Biochemist: The target is MhqR, an HTH-type transcriptional regulator from Oceanospirillales: MTPDDAPAERFDLDQFLPYRLNHLADRISQALARLYETRHDLTVAQWRVLAWLHHREELTAKQIREATRMDKARVSRAVQGLEARELIRRRPSPEDQRRHELRLTAAGEALLAALIPEARAWEAELVAPLSIEEYRQLFELMSRLESQLTKLEA

The starting design is a 63-residue minibinder: MSEKAEAAANAILYVANKGRPVPQTYMFVLKIAEDSGVPESEFPEEIREIIRKAREIVARAEQ

Co-folded model of the target and the binder:
């Protein structure tokens, strides 16, 4: 056997951080999705749009695509569904009246006021095996990785 | 009571009553209160009592 014919090392995906984090995030997302799908009849895409509008108050469709990392078609369908339920509405942008911004209606705000505490109670159950200190350390460790990632992306 | 205080109080009540009785539930009660920016004195007595209980539980869990 020559060096050029050497077999690849064994690669355990469960111990490869990028795979492990992505897999855990997918599992968490799917488990949490049952809460807002069964209780509030929201898709994952619709929830993400509502959450971002709650966070930023008004966003254009382009800004929603950027924040959620969803493609144009998926955002368009989510917005249509939310508009049909009167949970969001369009307004002309103060900065450019040819563009429209989306915002929550009173009904959309009421839905989130009910949903967010439910999501927090669910998170408490998820993280119950961690001590409070371990939970805080988890977020600090994630922040350190994010800082390093920013350096690697430069 | 402002709309902001009303929203935070309702969220605190829900989490305290519907969450599992583990320290992390009460940690999130305190986070809701803190993030609201609402002075604690503006909350109804029931909510203030929940916040005080949450502080005791979290403090004991951190020892």
């Amino acid at each position: 056997m020559t060096p050029d014919d050497a077999p690849a090392e064994r690669f355990d995906l469960d111990q490869f951080l990028p795979y492990r984090l992505n897999h855990l995030a997918d599992r968490i997302s799917q488990a949490l999705a049952r809460l807002y799908e069964t209780r509030h009849d929201l898709t994952v895409a619709q929830w993400r749009v509502l959450a971002w509008l709650h966070h930023r108050e008004e966003l254009t469709a382009k800004q929603i695509r950027e924040a959620t990392r969803m493609d144009k078609a998926r955002v368009s369908r989510a917005v249509q569904g939310l508009e049909a339920r009167e949970l969001i509405r369009r307004r002309p942008s103060p900065e450019d009246q040819r563009r429209h911004e989306l915002r929550l209606t009173a009904a959309g705000e009421a839905l989130l006021a009910a949903l967010i505490p439910e999501a927090r109670a669910w998170e408490a159950e998820l993280v119950a095996p961690l001590s409070i200190e371990e939970y805080r350390q988890l977020f600090e460790l994630m922040s350190r990785l994010e800082s390093q990632l920013t350096k690697l992306e430069a | 009571m402002s709309e902001k205080a009303e929203a935070a109080a309702n969220a605190i009540l829900y989490v305290a009553n519907k969450g599992r009785p583990v320290p992390q539930t009460y940690m999130f009660v305190l986070k809701i209160a803190e993030d609201s920016g609402v002075p604690e004195s503006e909350f109804p007595e029931e909510i203030r009592e929940i916040i005080r209980k949450a502080r005791e539980i979290v403090a004991r869990a951190e020892q």

Where does it sit?

Structural biologist: Its three helices lie against the target's largely helical C-terminal region, around Pro117, Arg120, Glu125, Ile132 and Tyr135. Every structure and effect on binding here comes from computation, not experiment. Residues are the binder's unless I assign them to the target.

Biochemist: What is the expected effect of glutamine 24 to arginine, phenylalanine 28 to isoleucine and isoleucine 32 to phenylalanine?

Structural biologist: They are expected to diminish binding, so the start remains the baseline. Gln24 hydrogen-bonds to the target's Leu130 backbone, Phe28 lies against target Glu123, Ala124 and Tyr135, and Ile32 meets target Arg120. The variant has no reliable placement, and any of the three could be responsible.

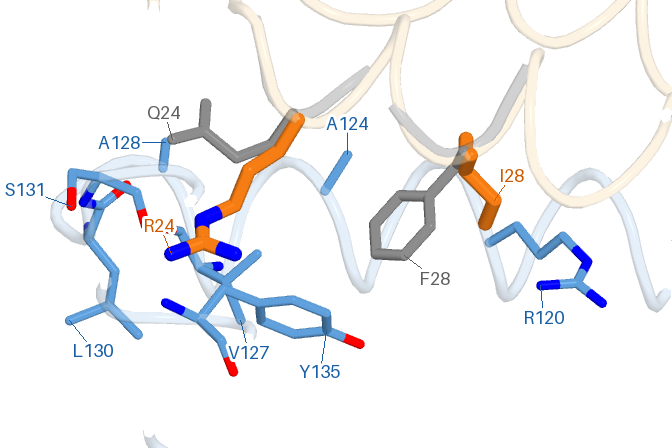
Glutamine 24 to arginine and phenylalanine 28 to isoleucine, overlaid on the earlier pose near target Ala124, Leu130 and Tyr135, with old side chains gray, new ones orange and target residues blue. Only one of the repeated predictions is pictured each time, with dashes for its possible hydrogen bonds; the description keeps to bonds found in a majority of the models.

Biochemist: Evaluate alanine 11 to methionine, tyrosine 14 to phenylalanine and valine 15 to aspartate: better, worse or equivalent?

Structural biologist: A worse binder, by prediction. All three original residues touch target Pro117, and Tyr14 hydrogen-bonds to target Arg39. The new pose is uncertain, but losing that hydroxyl and bringing bulk and charge against a nonpolar ring could each cost something.

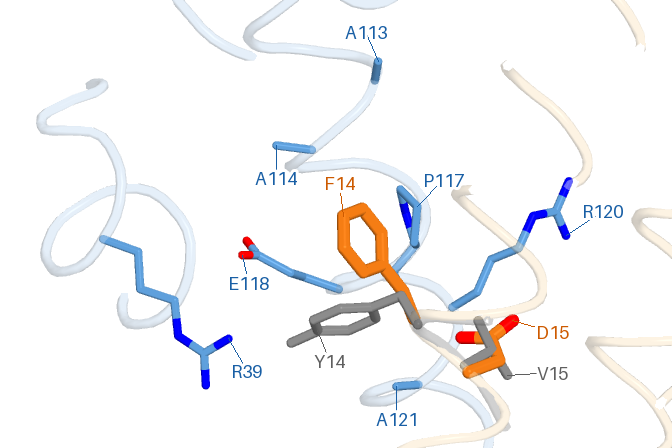
Tyrosine 14 to phenylalanine and valine 15 to aspartate, overlaid on the earlier pose near target Arg39, Pro117 and Glu118.

Biochemist: Do valine 15 to leucine and arginine 60 to glutamate hurt binding?

Structural biologist: No, they are predicted to help, and this becomes the baseline. Val15 touches target Pro117, whereas the longer leucine reaches target Arg120 and Ala121. Position 60 has no lasting contact either way, so leucine is the likelier contributor, though it isn't tested alone.

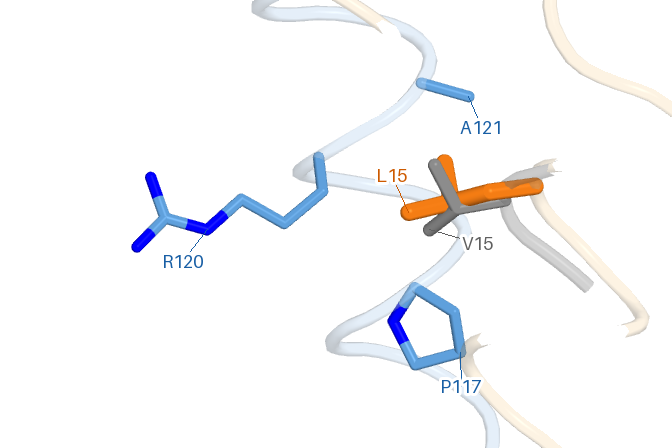
Valine 15 to leucine, with target Pro117, Arg120 and Ala121.

Biochemist: Are lysine 4 to alanine, alanine 16 to glutamate and arginine 20 to leucine bad news?

Structural biologist: No, very good news in the prediction, and all three enter the baseline. In the loop, Arg20 gives up a salt bridge with target Glu125, and leucine rests on that residue and target Ala124. Tyr14 leaves target Arg39, Pro117 and Glu118 to hydrogen-bond with target Glu125, while Ala7 gains target Ala114. Ala4 only grazes the target and Glu16 makes no stable contact. I infer that the first helix is better seated.

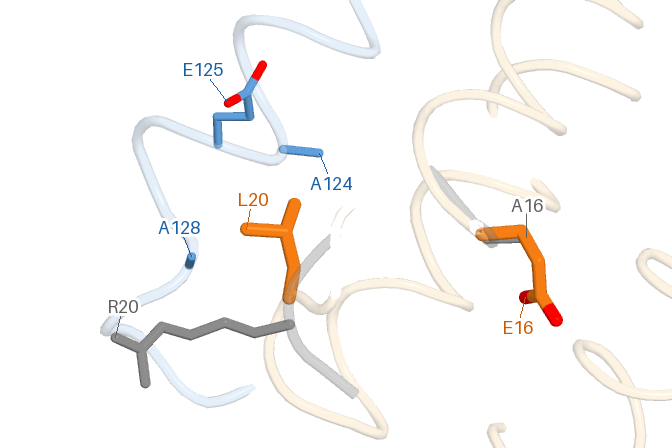
Arginine 20 to leucine and alanine 16 to glutamate, with the old binder overlaid on the new pose near target Ala124 and Glu125.

Biochemist: Do valine 22 to glutamate, methionine 27 to phenylalanine and alanine 33 to leucine make the association less stable?

Structural biologist: Yes, much less stable as modelled. Phe27 keeps methionine's partners, target Ile132 and Tyr135, and positions 22 and 33 stay off the interface. But Tyr14 slips from target Glu125 back to Pro117 and Glu118, Ala7 loses its contact, and Lys18 nears the like-charged target Arg39. The damage appears indirect.

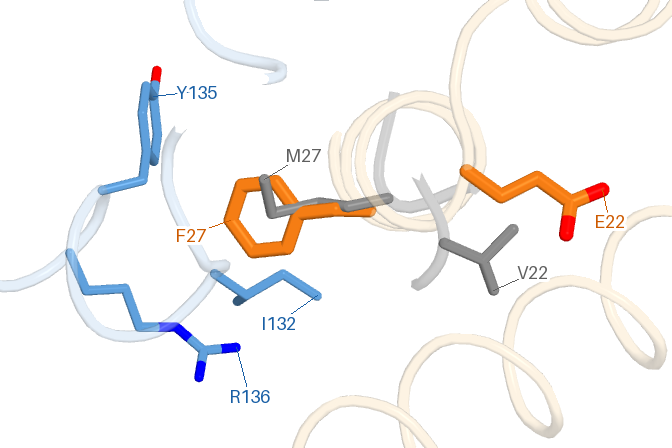
Methionine 27 to phenylalanine and valine 22 to glutamate, with target Ile132, Tyr135 and Arg136.

Biochemist: Would a design with tyrosine 14 to phenylalanine, leucine 15 to phenylalanine and phenylalanine 28 to methionine beat the baseline?

Structural biologist: Probably not; it is predicted to fall far short, with no dependable pose. Phe14 cannot hydrogen-bond to target Glu125, a ring at 15 may crowd target Ala121 and Ala124, and methionine lacks Phe28's broad, flat face.

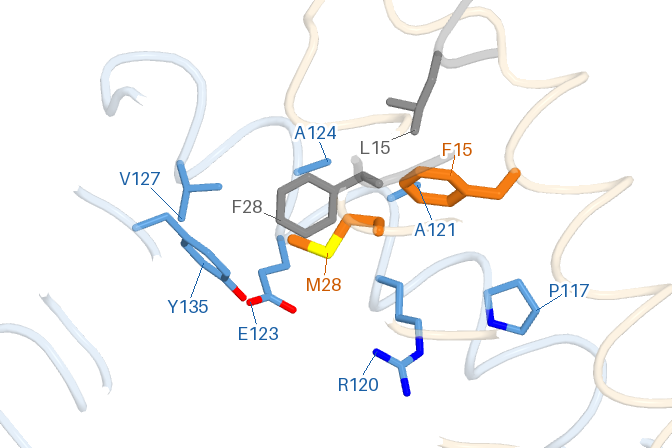
Tyrosine 14 aside, the replacements phenylalanine 28 to methionine and leucine 15 to phenylalanine are shown with target Ala121, Ala124 and Tyr135.

Biochemist: What should we expect from just valine 22 to glutamate and methionine 27 to phenylalanine?

Structural biologist: Greatly diminished binding is expected. Phe27 still meets target Ile132 and Tyr135, Glu22 has no partner, and the first helix slips as before. That loss evidently doesn't require Leu33.

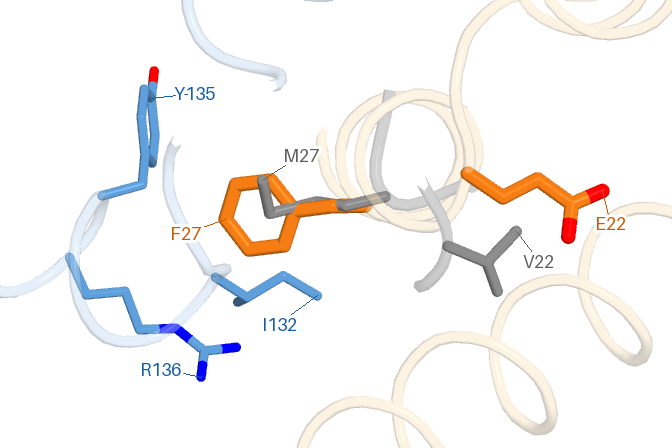
Methionine 27 to phenylalanine and valine 22 to glutamate, beside target Ile132, Tyr135 and Arg136.

Biochemist: How do you rate methionine 27 to phenylalanine with alanine 33 to leucine?

Structural biologist: A worse binder in the model, though less severely. Phe27 keeps its partners and Tyr14 again leaves target Glu125, but Lys18 now lies against target Ala121. Phe27 is common to all three slipped designs, so I suspect it, with Glu22 apparently adding to the cost.

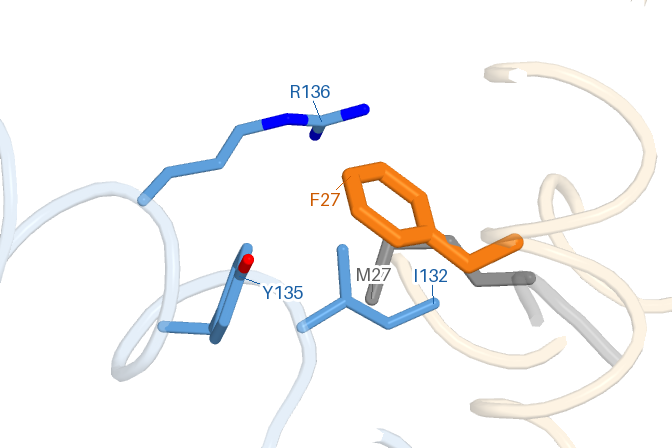
Methionine 27 to phenylalanine, with target Ile132, Tyr135 and Arg136.

Biochemist: Is binding hurt by alanine 11 to glycine, leucine 15 to valine and glutamate 62 to glutamine?

Structural biologist: Yes, it is predicted to suffer. Gly11 only brushes target Pro117, Val15 keeps target Ala121 but loses Ala124, and neutral Gln62 forfeits the salt bridge with target Arg136. Tyr14's hydrogen bond also goes, so the blame can't be divided.

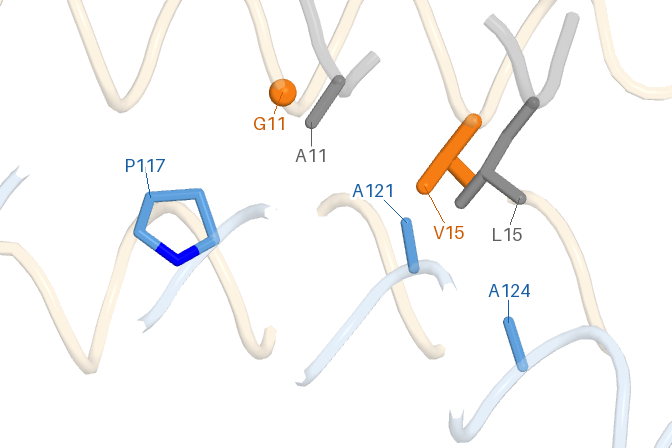
Leucine 15 to valine and alanine 11 to glycine, with target Pro117, Ala121 and Ala124.

Biochemist: Would lysine 18 to serine and aspartate 35 to glutamine be bad news?

Structural biologist: Yes, very bad news for predicted binding. Lys18 pairs with target Glu125 and Asp35 with target Arg120; neither neutral replacement holds a contact. At least one of those salt bridges probably matters a great deal.

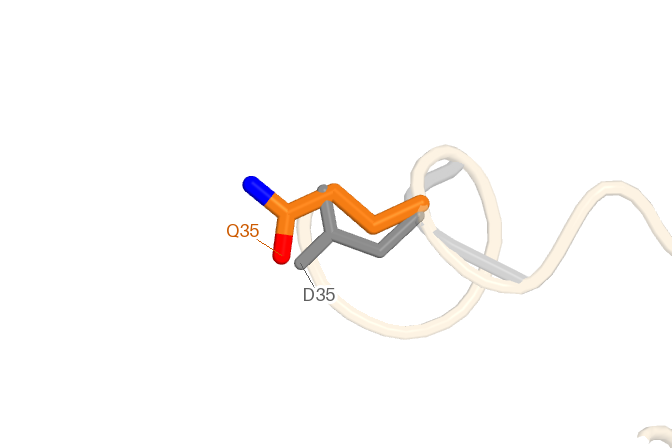
Aspartate 35 to glutamine, with the old binder overlaid on the new pose and no target residue close enough to draw.

Biochemist: Is the association less stable with alanine 4 to arginine, tyrosine 14 to alanine and glycine 19 to arginine?

Structural biologist: Yes, computed stability drops. Arg4 makes fuller contact with target Ala113, but Ala14 is too short to reach tyrosine's partners, target Ala121 and Glu125. Arg19 finds no partner, and losing a flexible glycine may also strain the loop.

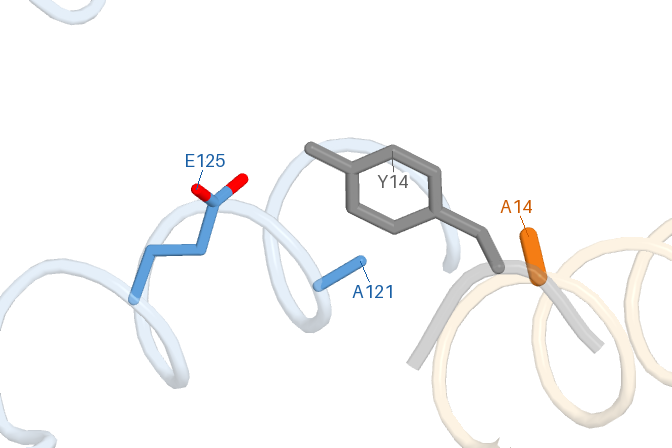
Tyrosine 14 to alanine, with target Ala121 and Glu125.

Biochemist: If built, would alanine 8 to glycine with phenylalanine 28 to arginine outdo the baseline?

Structural biologist: Probably not; the prediction is far poorer and the placement unresolved. Ala8 only skims target Pro117, though glycine could loosen the helix. Phe28 covers target Glu123, Ala124, Val127 and Tyr135, a mostly nonpolar patch that plausibly suits a ring better than a charge.

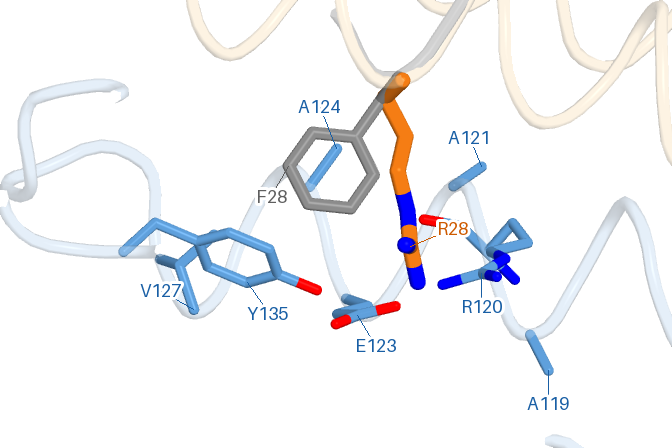
Phenylalanine 28 to arginine, overlaid on the earlier pose near target Glu123, Ala124, Val127 and Tyr135.

Biochemist: What is the likely effect of glutamate 3 to methionine, alanine 8 to serine and phenylalanine 28 to leucine?

Structural biologist: Binding is expected to diminish sharply, again without a trustworthy pose. Glu3 and Ala8 have only glancing contacts, so I suspect position 28, where being hydrophobic may not suffice without the ring's size and shape.

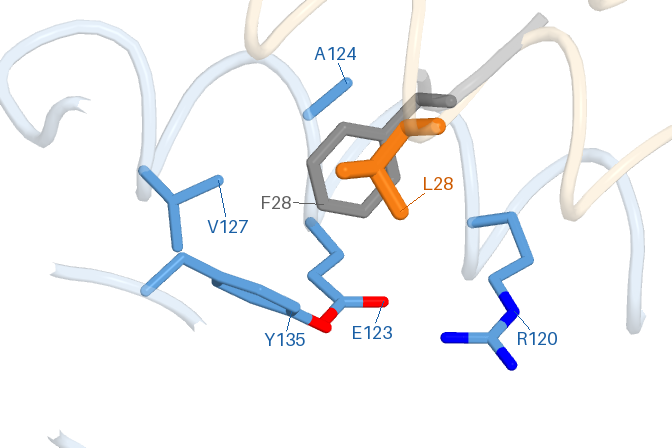
Phenylalanine 28 to leucine, with target Glu123, Ala124, Val127 and Tyr135.

Biochemist: Better, worse or equivalent: leucine 15 to valine, alanine 33 to valine and serine 36 to alanine?

Structural biologist: Much worse, as predicted binders go. Val15 loses target Ala124 and merely grazes target Pro117 and Ala121, while Tyr14 returns to target Arg39. Positions 33 and 36 make no steady contact. This fits the idea that leucine's reach helps seat the first helix.

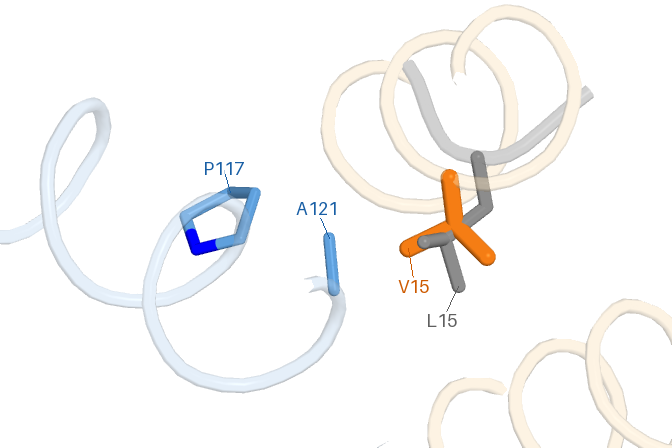
Leucine 15 to valine, with the old binder overlaid on the new pose near target Pro117 and Ala121.

Biochemist: Do lysine 18 to tyrosine, phenylalanine 28 to histidine and aspartate 35 to tyrosine harm binding?

Structural biologist: Yes, badly, according to the model. The salt bridges at 18 and 35 vanish and the binder sits differently. Tyr18 reaches target Arg120, Ile132, Tyr135 and Arg136, His28 moves to target Ala121, and Tyr35 has no partner. The new contacts apparently don't repay the old.

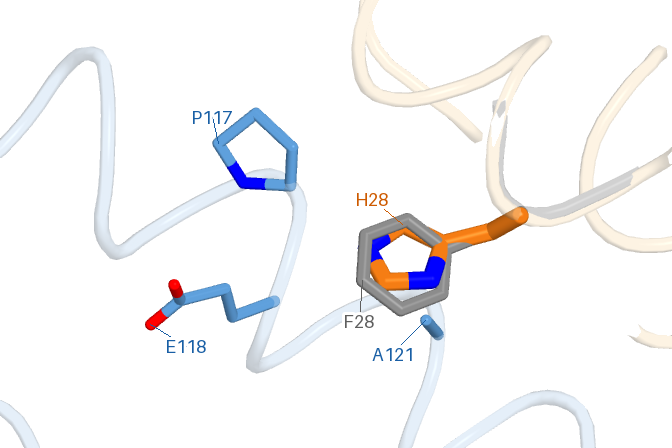
Phenylalanine 28 to histidine, with the old binder overlaid on the new pose near target Pro117, Glu118 and Ala121.

Biochemist: Is lysine 31 to methionine with isoleucine 32 to tryptophan bad news?

Structural biologist: Yes, the predicted loss is large. Lys31 lies against target Tyr135 and the like-charged target Arg120; methionine removes the charge and hardly touches that arginine. Trp32 adds target Ile116 to isoleucine's partners, target Pro117 and Arg120, but Tyr14 slips off target Glu125. Tryptophan's bulk may displace the first helix.

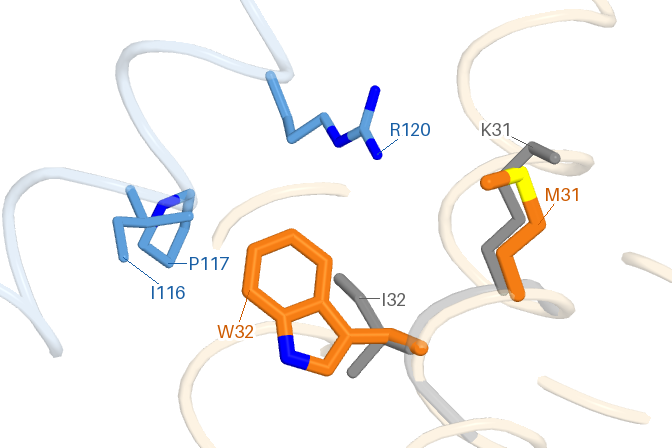
Isoleucine 32 to tryptophan and lysine 31 to methionine, with the old binder overlaid on the new pose near target Ile116, Pro117 and Arg120.

Biochemist: Do alanine 11 to serine, methionine 27 to tyrosine and phenylalanine 28 to histidine destabilize the association?

Structural biologist: Yes, it is modelled as far less stable. Ser11 keeps target Pro117 and Tyr27 adds a hydrogen bond to target Arg136. However, the smaller, more polar His28 loses target Val127, and Tyr14 again abandons target Glu125, which may outweigh the new bond.

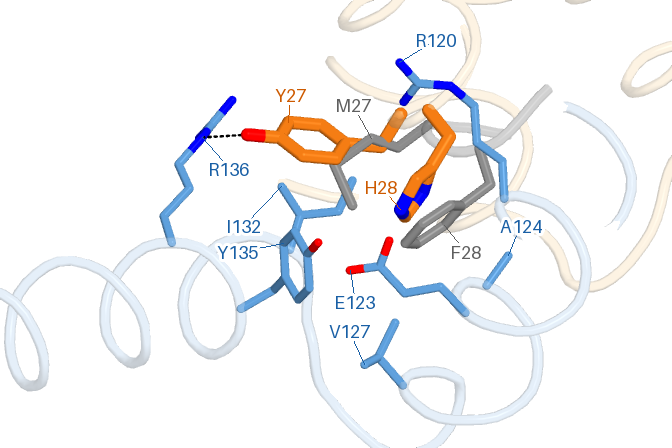
Phenylalanine 28 to histidine and methionine 27 to tyrosine, with target Val127, Ile132, Tyr135 and Arg136.

Biochemist: Would valine 22 to glutamate, methionine 27 to phenylalanine and lysine 31 to leucine together beat the baseline?

Structural biologist: Most likely, yes; predicted binding improves, and all three are kept. Glu22 stays off the target, Phe27 meets target Ile132 and Tyr135, and Leu31 just brushes target Arg120. This time Tyr14 holds on to target Glu125. The first two replacements alone fare far worse, so Leu31 makes the difference in this background. It may relieve repulsion from that arginine or make room for Phe27. Met31 also removes the charge, yet loses alongside Trp32, so neutrality is no guarantee.

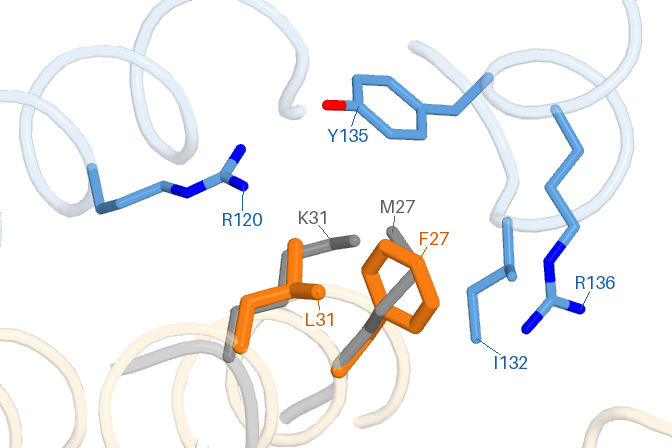
Methionine 27 to phenylalanine and lysine 31 to leucine, with target Arg120, Ile132 and Tyr135.

Biochemist: Which design is best overall?

Structural biologist: That last one, which has a confidently modelled interface and is predicted to bind far better than the start: MSEAAEAAANAILYLENKGLPEPQTYFFVLLIAEDSGVPESEFPEEIREIIRKAREIVAEAEQ

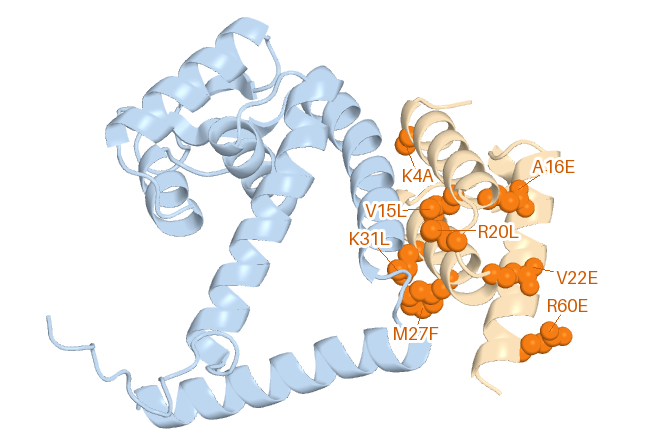
The whole final complex, with the target pale blue, the binder pale orange and side chains that differ from the start as orange spheres.

Biochemist: So what does this target want from a binder?

Structural biologist: The predictions favor a nonpolar center bordered by matched charges. Small alanines at 7 and 11 fit against target Ala114 and Pro117, and leucines at 15 and 20 cover the patch around target Ala124. Phe28 spans the surface from target Arg120 to Tyr135; every design replacing it falls short, though always with other replacements present. Around that center, Tyr14 and Lys18 engage target Glu125, Gln24 bonds to the target's Leu130 backbone, and acidic Asp35 and Glu62 pair with target Arg120 and Arg136.

Phe27 is favored against target Ile132 and Tyr135 only in the design that also has Leu31. The predictions argue against shortening 14 or 15, putting a bulky ring at 32, neutralizing the salt bridges, or gaining a local contact at the price of Tyr14's hold on target Glu125.